Biochemist: The target is an AD domain-containing protein from Schistosomatidae, and the binder is a 65-residue minibinder. The structures and effects we discuss are all computed predictions, and no experiment has yet tested any of them.

Target sequence: MTVDNLPEPGSTITAYCSDTFIQGDVLCVDANKKLIILQKASSIGRPDTCDLLILRADYLRDLKSIKEGSPPACPELNIEKITERIRVNERIQKEKLKFYSHDVPVDARELAEHLEMFFSVVWDKPNIIVMEHTVISPPYKEKNVSCSSDTQQAKSQTEYVQKVVSRFYQERLAENRSAN

Starting binder sequence: GELEILRIDLTKEEMKKAANGPSLVAALFLKPRAAKIFEERDLPKISARREQGPDSIFIFIYIDN

Backbone model:
């Protein structure tokens, strides 16, 4: 039973996952789902971010603890409370984005509000910046979504954002058809 | 594949509690899309990013379809 040897939260481990070396601090472990979440230093170097890996324990080889953790008390999360807060925070973020978008076209404001529900969104006027590397320029249509980074991850991210933009306009058209 | 990004919002207190057991995994499964992907695909690892805000912690999960 490979799950019987799961690391302690708070420890630092090394392992190989599909022949790729990994190292990180164990944030949590779920024995039932055989999942380990590691925390790593941010690959983009920002002090307010870090990288996480969600690992299936069955794919780990040569797991070693290089720093022992101090297991803290573990009260269960209230899933219903978190779900309700997600809805409330989405509403608050929409209101906050309206305030910051005062001098932009209505279509741009509404698009940015929609994107804020799913992504980190920042205005660099006249552009909407999504997840640092995706840029949406006037007139804020699907074809105006571009990538400011050459990395494949940023390009893939930009394609996903482009789909969300396209879906936004499709849903908006359908909503207009059903109004009266 | 096609990349998806899922966002989950946690308070700092909830993040501390989640670090002690399976509760963070349960919070990740609040998005039915993430739960479906974890159940249907045999992925060895999935990348995510944590961002700290003043009142919240955001977890962005990168799903490569």

The first round combines L3M, L30H and R49E. In the starting design, Leu3 on strand 1 rests against the target's Ser156 and Gln157, and Leu30 on helix 2 sits against Ile79 and Ile82. Arg49 on strand 2 only grazes its neighbours, among them the target's Asp51 and Glu132. What happens?

Structural biologist: The modelled interaction gets weaker, so the starting design remains the parent sequence. The model can't place the three new side chains reliably, so we have no new contacts to read. R49E puts a negative charge near target acids, which probably doesn't help, but the three mutations can't be separated.

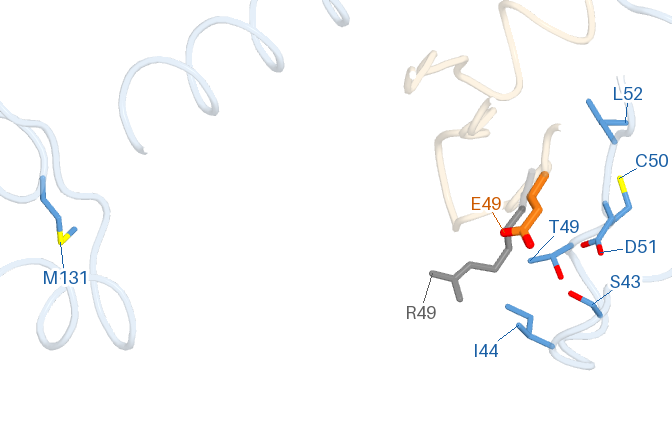
Close-up of R49E, with the old side chain in gray, the new one in orange and the target's residues, including Thr49, Cys50 and Asp51, in blue. These views use one predicted model apiece and draw its polar contacts as dashes; the text follows the consensus of the predictions, so the two can differ.

Biochemist: Next come I5V, S47A and R49Q. Ile5 on strand 1 packs against the target's Phe119, Gln157 and Tyr160. Ser47 on strand 2 makes only slight contact with Leu52 and Leu53, and Arg49 is as before. Does this gentler set fare differently?

Structural biologist: It also gives a weaker modelled interaction, and the parent sequence stays. Again the new side chains have no dependable position. R49Q removes a positive charge near Asp51, and I5V trims a greasy side chain; either could plausibly cost something.

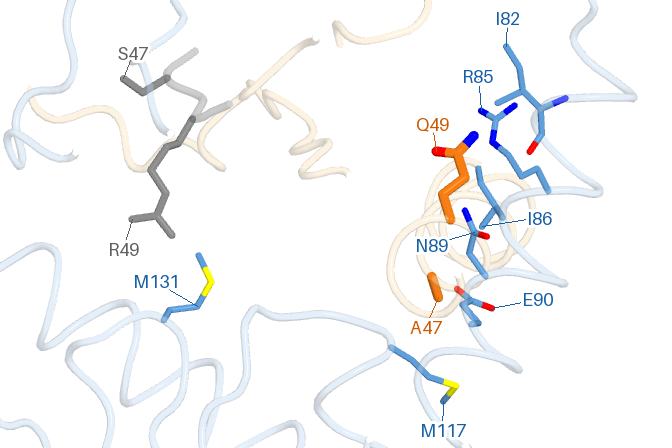
Close-up of R49Q and S47A, with the variant laid onto the parent's pose and target residues including Arg85, Glu90 and Met131 drawn.

Biochemist: Now L28V with L43W. Leu28, on helix 2, lightly touches the target's Ile37 and Ile54. Leu43, in the loop before strand 2, hydrogen-bonds Arg56 through its backbone. Can tryptophan add something there?

Structural biologist: Not according to the model: the predicted interaction weakens and neither mutation is kept. The contacts of Val28 and Trp43 can't be read with confidence. Tryptophan is much bulkier than leucine and may not fit comfortably in that loop, though L28V could share the blame.

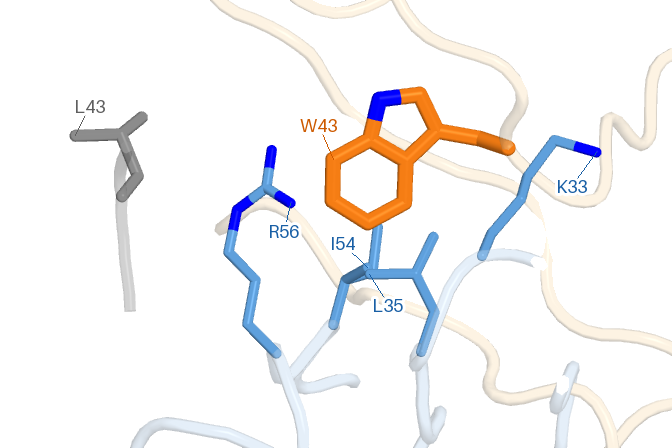
Close-up of L43W, with the variant laid onto the parent's pose and the target's Lys33, Leu35, Ile54 and Arg56 drawn.

Biochemist: This round joins A18V, R50M and D55N. Ala18 on helix 1 brushes the target's Cys28 and Leu77. Arg50 on strand 2 hydrogen-bonds Gln39, pairs backbone to backbone with Cys50, and lies against Cys50 and Leu52. Asp55, in a loop, has no steady contact. Is losing arginine's hydrogen bond a problem?

Structural biologist: Apparently not, since the modelled interaction gets stronger. All three mutations carry forward into a new parent sequence. Met50 gives up the bond to Gln39 but keeps its backbone pairing and its packing on Cys50 and Leu52. Val18 still grazes Leu77, and Asn55 touches nothing steadily. The binder also shifts, and Ile5 loses Phe119 and Tyr160 while Pro22 loses Asp30. An uncharged side chain may suit the spot beside Leu52, but the contacts don't fully explain the gain.

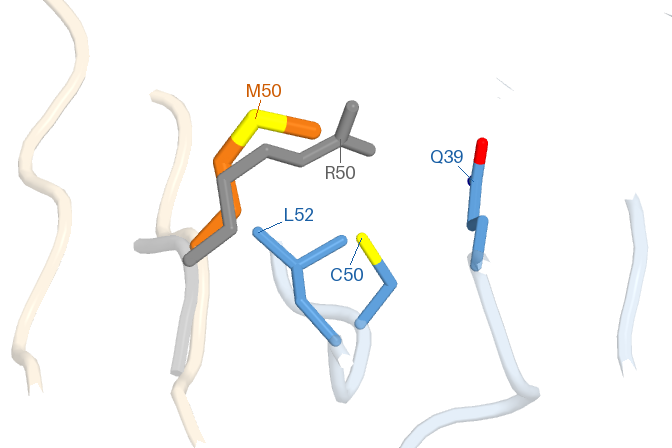
Close-up of R50M, with the target's Gln39, Cys50 and Leu52 drawn.

Biochemist: On that parent, D9I and L43A are tried together. Asp9, at the end of strand 1, has no steady target contact. Leu43 still offers its backbone to Arg56. Is Asp9 free to change?

Structural biologist: The modelled interaction gets much weaker, so the pair is dropped. Neither new residue is placed with confidence. Leu43's bond runs through its backbone, which alanine also has, so the listed contacts don't account for so large a drop.

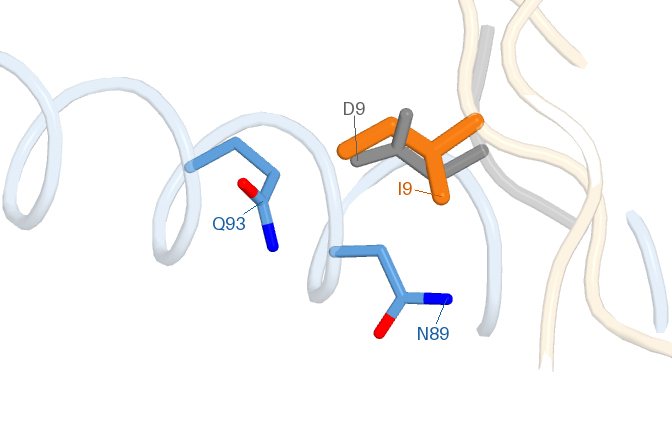
Close-up of D9I, with the variant laid onto the parent's pose and the target's Asn89 and Gln93 drawn.

Biochemist: Two helix 2 positions change next: L24I and F38P. Leu24 packs against the target's Leu27, Cys28 and Ile37. Phe38, near the helix's end, covers Ile54, and its backbone hydrogen-bonds Arg56. How much does each matter?

Structural biologist: Together they make the modelled interaction far weaker, and the parent sequence is unchanged. No trustworthy contacts emerge for either replacement. Proline is the likelier culprit, as it lacks phenylalanine's aromatic ring and tends to disrupt helices, but the round doesn't isolate it.

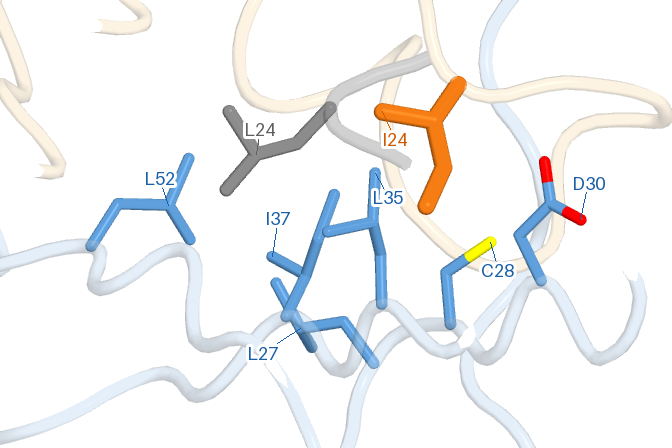
Close-up of L24I, with target residues including Leu27, Cys28 and Ile37 drawn.

Biochemist: Then R41Q, R49L and E51D. Arg41 sits in the loop, where its backbone hydrogen-bonds Arg56. Arg49 lightly touches Cys50, Asp51 and Leu52, and Glu51, its strand 2 neighbour, packs on Thr49. Does a greasy residue do better than glutamine at 49?

Structural biologist: There's no sign of it. The modelled interaction weakens greatly, and none of the three is retained. Their positions are too uncertain to describe. Leucine can't offer a positive charge to Asp51, which may be part of the loss.

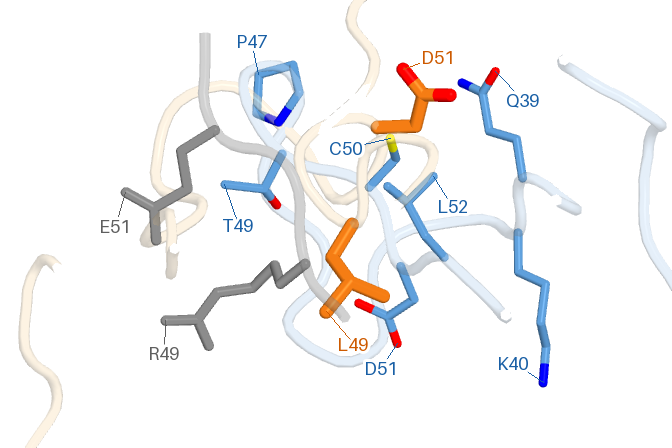
Close-up of E51D and R49L, with the variant laid onto the parent's pose and target residues including Thr49, Cys50 and Asp51 drawn.

Biochemist: The helices are next, with E14Y, L28G and L30K. In this parent, Glu14 on helix 1 and Leu30 on helix 2 have no steady contact, while Leu28 just reaches Ile54. With so little contact, is there room to change?

Structural biologist: The model suggests otherwise: the interaction is predicted to be much weaker, and the parent stands. The new residues can't be located reliably. Glycine removes a whole side chain and loosens helices, while lysine puts a charge where leucine was, so either could hurt.

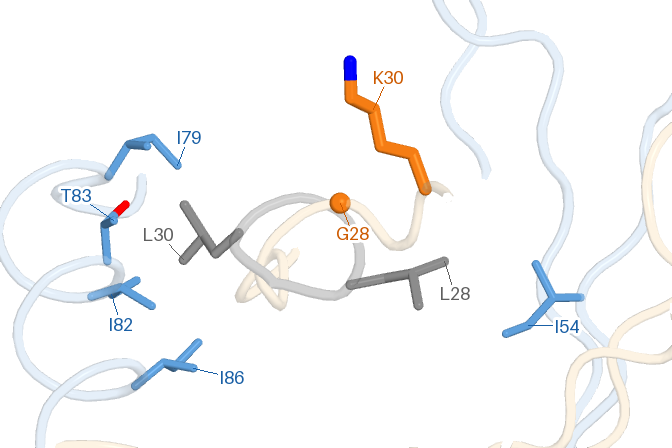
Close-up of L30K and L28G, with the variant laid onto the parent's pose and target residues including Ile54, Ile79 and Ile82 drawn.

Biochemist: E14Y returns, now with P44S. Pro44, in the loop leading into strand 2, packs on the target's Tyr59 and pairs backbone to backbone with Arg56. Can serine stand in?

Structural biologist: The modelled interaction again falls sharply, and both mutations are discarded. Neither Tyr14 nor Ser44 gets a dependable placement. Serine is smaller and more polar than proline, so it probably covers Tyr59 less well, though E14Y is present in both losses.

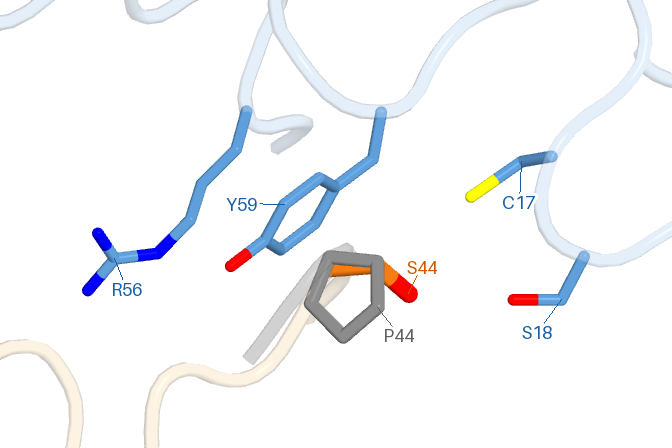
Close-up of P44S, with the target's Cys17, Ser18, Arg56 and Tyr59 drawn.

Biochemist: Now K17H, F29K and I46V. Lys17 on helix 1 has no steady contact. Phe29 on helix 2 packs on Lys33 and Leu35, and Ile46 on strand 2 pairs with Ile54 through the backbone. Does lysine at 29 cost anything?

Structural biologist: Overall, the modelled interaction is about unchanged, so the parent sequence is kept. Lys29 swaps the packing for a salt bridge with the target's Asp30, and Val46 keeps the backbone pairing. The binder shifts, and on strand 1 Glu2 regains Lys163 while Leu3 regains Ser156 and Gln157. These gains may offset the lost aromatic packing.

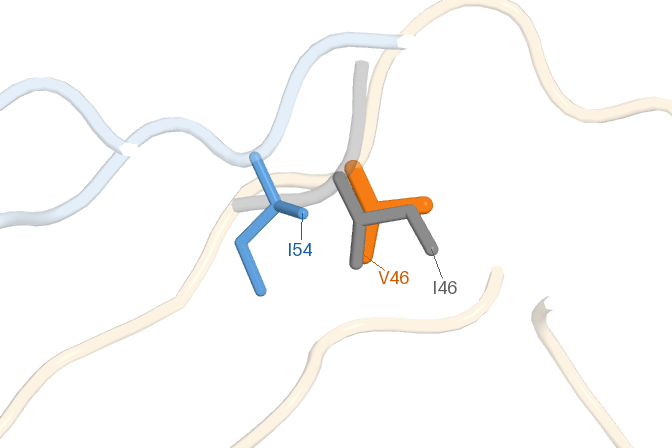
Close-up of I46V, with the old binder laid onto the new pose and the target's Ile54 drawn.

Biochemist: Strand 2 again, with R49Q and M50Y. Arg49 still has only light contacts, and Met50 pairs with Cys50 and packs on Cys50 and Leu52. Would an aromatic ring at 50 do more?

Structural biologist: The predicted interaction is much weaker, so Met50 and Arg49 both stay. The model gives no clear position for either new side chain. Tyrosine is bulkier and more polar than methionine and may fit poorly beside Leu52, while R49Q again removes a charge.

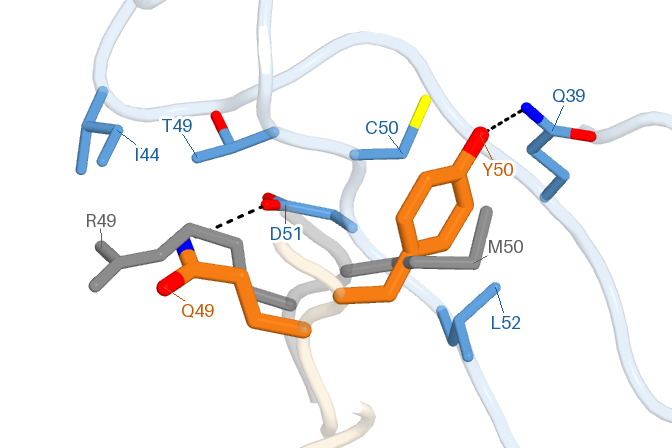
Close-up of M50Y and R49Q, with target residues including Gln39, Cys50 and Leu52 drawn.

Biochemist: Here R7T on strand 1 is paired with E14W on helix 1. Neither Arg7 nor Glu14 holds a steady target contact in the parent. Should this be harmless?

Structural biologist: It isn't predicted to be. The modelled interaction becomes far weaker, and the parent is kept. The new contacts can't be resolved, and since neither old residue was engaged, the contacts leave the loss unexplained.

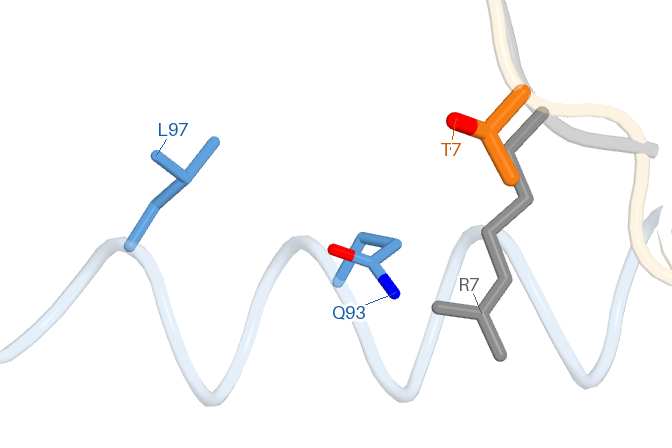
Close-up of R7T, with the target's Gln93 and Leu97 drawn.

Biochemist: F38E comes with R49Y. Phe38 still covers Ile54 and hydrogen-bonds Arg56 through its backbone, and Arg49 lies near Asp51. Could Glu38 pair with Arg56 instead?

Structural biologist: No such pairing can be read from the model, and the interaction weakens by a large margin. The parent sequence holds. A charged glutamate is a poor substitute for an aromatic ring against Ile54, which is a reasonable but unisolated explanation.

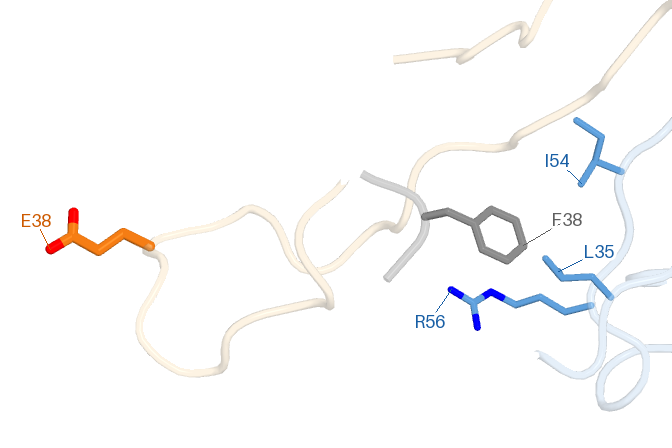
Close-up of F38E, with the variant laid onto the parent's pose and the target's Leu35, Ile54 and Arg56 drawn.

Biochemist: Next, E39M and I46E. Glu39, at the end of helix 2, barely reaches Arg56. Ile46 pairs with Ile54 by backbone. If that bond is all backbone, does the side chain matter?

Structural biologist: It may well. The modelled interaction gets much weaker, and neither mutation is adopted. No reliable contacts are seen for Met39 or Glu46. I46E sets a charge beside the target's greasy Ile54, whereas the earlier I46V, in other company, was tolerated.

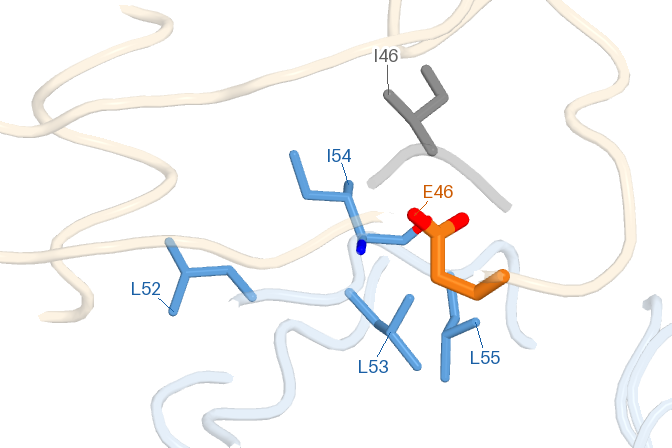
Close-up of I46E, with the variant laid onto the parent's pose and the target's Leu52, Leu53, Ile54 and Leu55 drawn.

Biochemist: Now R7Q with Q52V. Arg7 has no steady contact, and Gln52, towards the end of strand 2, pairs backbone to backbone with Asp48. Does valine keep that pairing?

Structural biologist: It does, and the modelled interaction gets much stronger. Both mutations carry forward, making a new parent sequence. Val52 also packs on Asp48, and Gln7 grazes Ile86. The binder shifts, so Asp9 now hydrogen-bonds Asn89, and Arg85 through its backbone, while Leu10 packs on Ile82. Val25 loses Asp30, Leu35 and Ile37. The new strand 1 contacts probably contribute, but neither mutation can be credited alone.

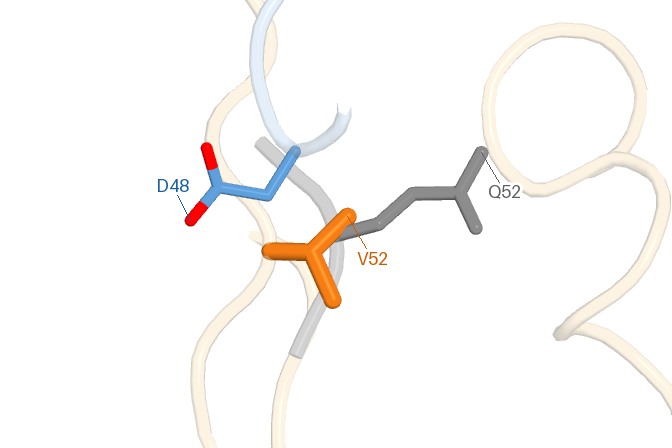
Close-up of Q52V, with the target's Asp48 drawn.

Biochemist: On this parent come A27M, A34G and I46V. On helix 2, Ala27 packs on Leu27 and Ile37, and Ala34 on Ile54. Ile46 both pairs with and packs on Ile54. Is there space for methionine at 27?

Structural biologist: The modelled interaction gets much weaker, and all three are rejected. Met27 and Gly34 have no steady contact, and Val46 packs on Ile54 but loses the backbone pairing. After a shift, Lys31 also loses Val29 and Ile37, and Pro44 loses Cys17. Methionine is probably too large for a spot that suits alanine. I46V kept its pairing earlier, so it isn't clearly to blame.

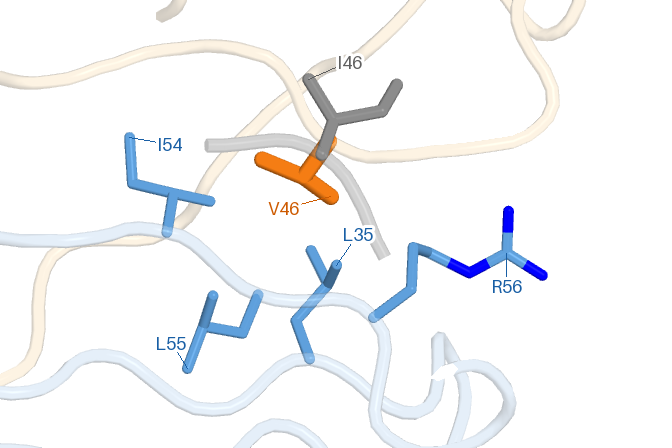
Close-up of I46V, with the old binder laid onto the new pose and the target's Leu35, Ile54, Leu55 and Arg56 drawn.

Biochemist: So which sequence comes out on top?

Structural biologist: The parent from the R7Q/Q52V round, which also carries A18V, R50M and D55N. Its modelled interaction is much stronger than the starting design's.

Best design sequence: GELEILQIDLTKEEMKKVANGPSLVAALFLKPRAAKIFEERDLPKISARMEVGPNSIFIFIYIDN

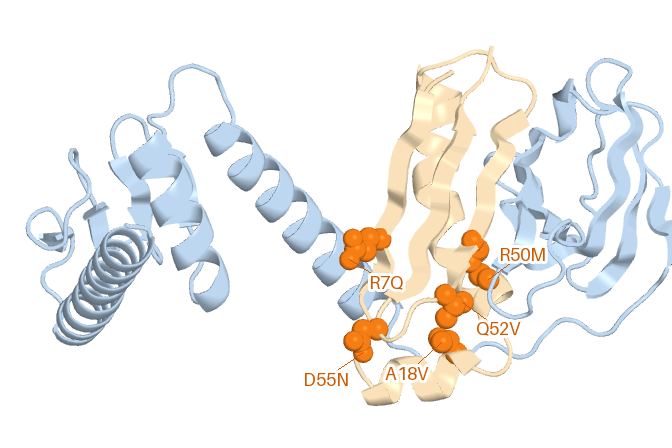
The whole final complex, with the target in pale blue, the binder in pale orange and the side chains that differ from the start as orange spheres.

Biochemist: What does this target want from a binder, then?

Structural biologist: The predictions favor a strand 2 that pairs by backbone with the target from Asp48 to Ile54, with Pro44 extending the pairing to Arg56. Along it, keep a greasy, uncharged residue at 46, methionine at 50 and valine at 52. Arg49 is worth keeping: in the final model it forms a salt bridge with Asp51, and every round that replaced it came out weaker, though never on its own.

Helix 2 needs small alanines at 27 and 34, facing Leu27, Ile37 and Ile54, and an aromatic Phe38 over Leu35 and Ile54. Leu28 and Leu30 look best left greasy.

At the other edge, Glu14 bridges to Arg85 and Asp9 bonds with Asn89, so acids suit both places. Earlier parents showed neither contact, yet the rounds that changed these residues still lost, so a residue that looks idle isn't necessarily free to change.

What to avoid is charge against the greasy patch around Ile54, proline or glycine within helix 2, and bulky aromatics at 14, 43 or 50. Most of these warnings come from combined mutations, so they're best treated as leads to test one at a time.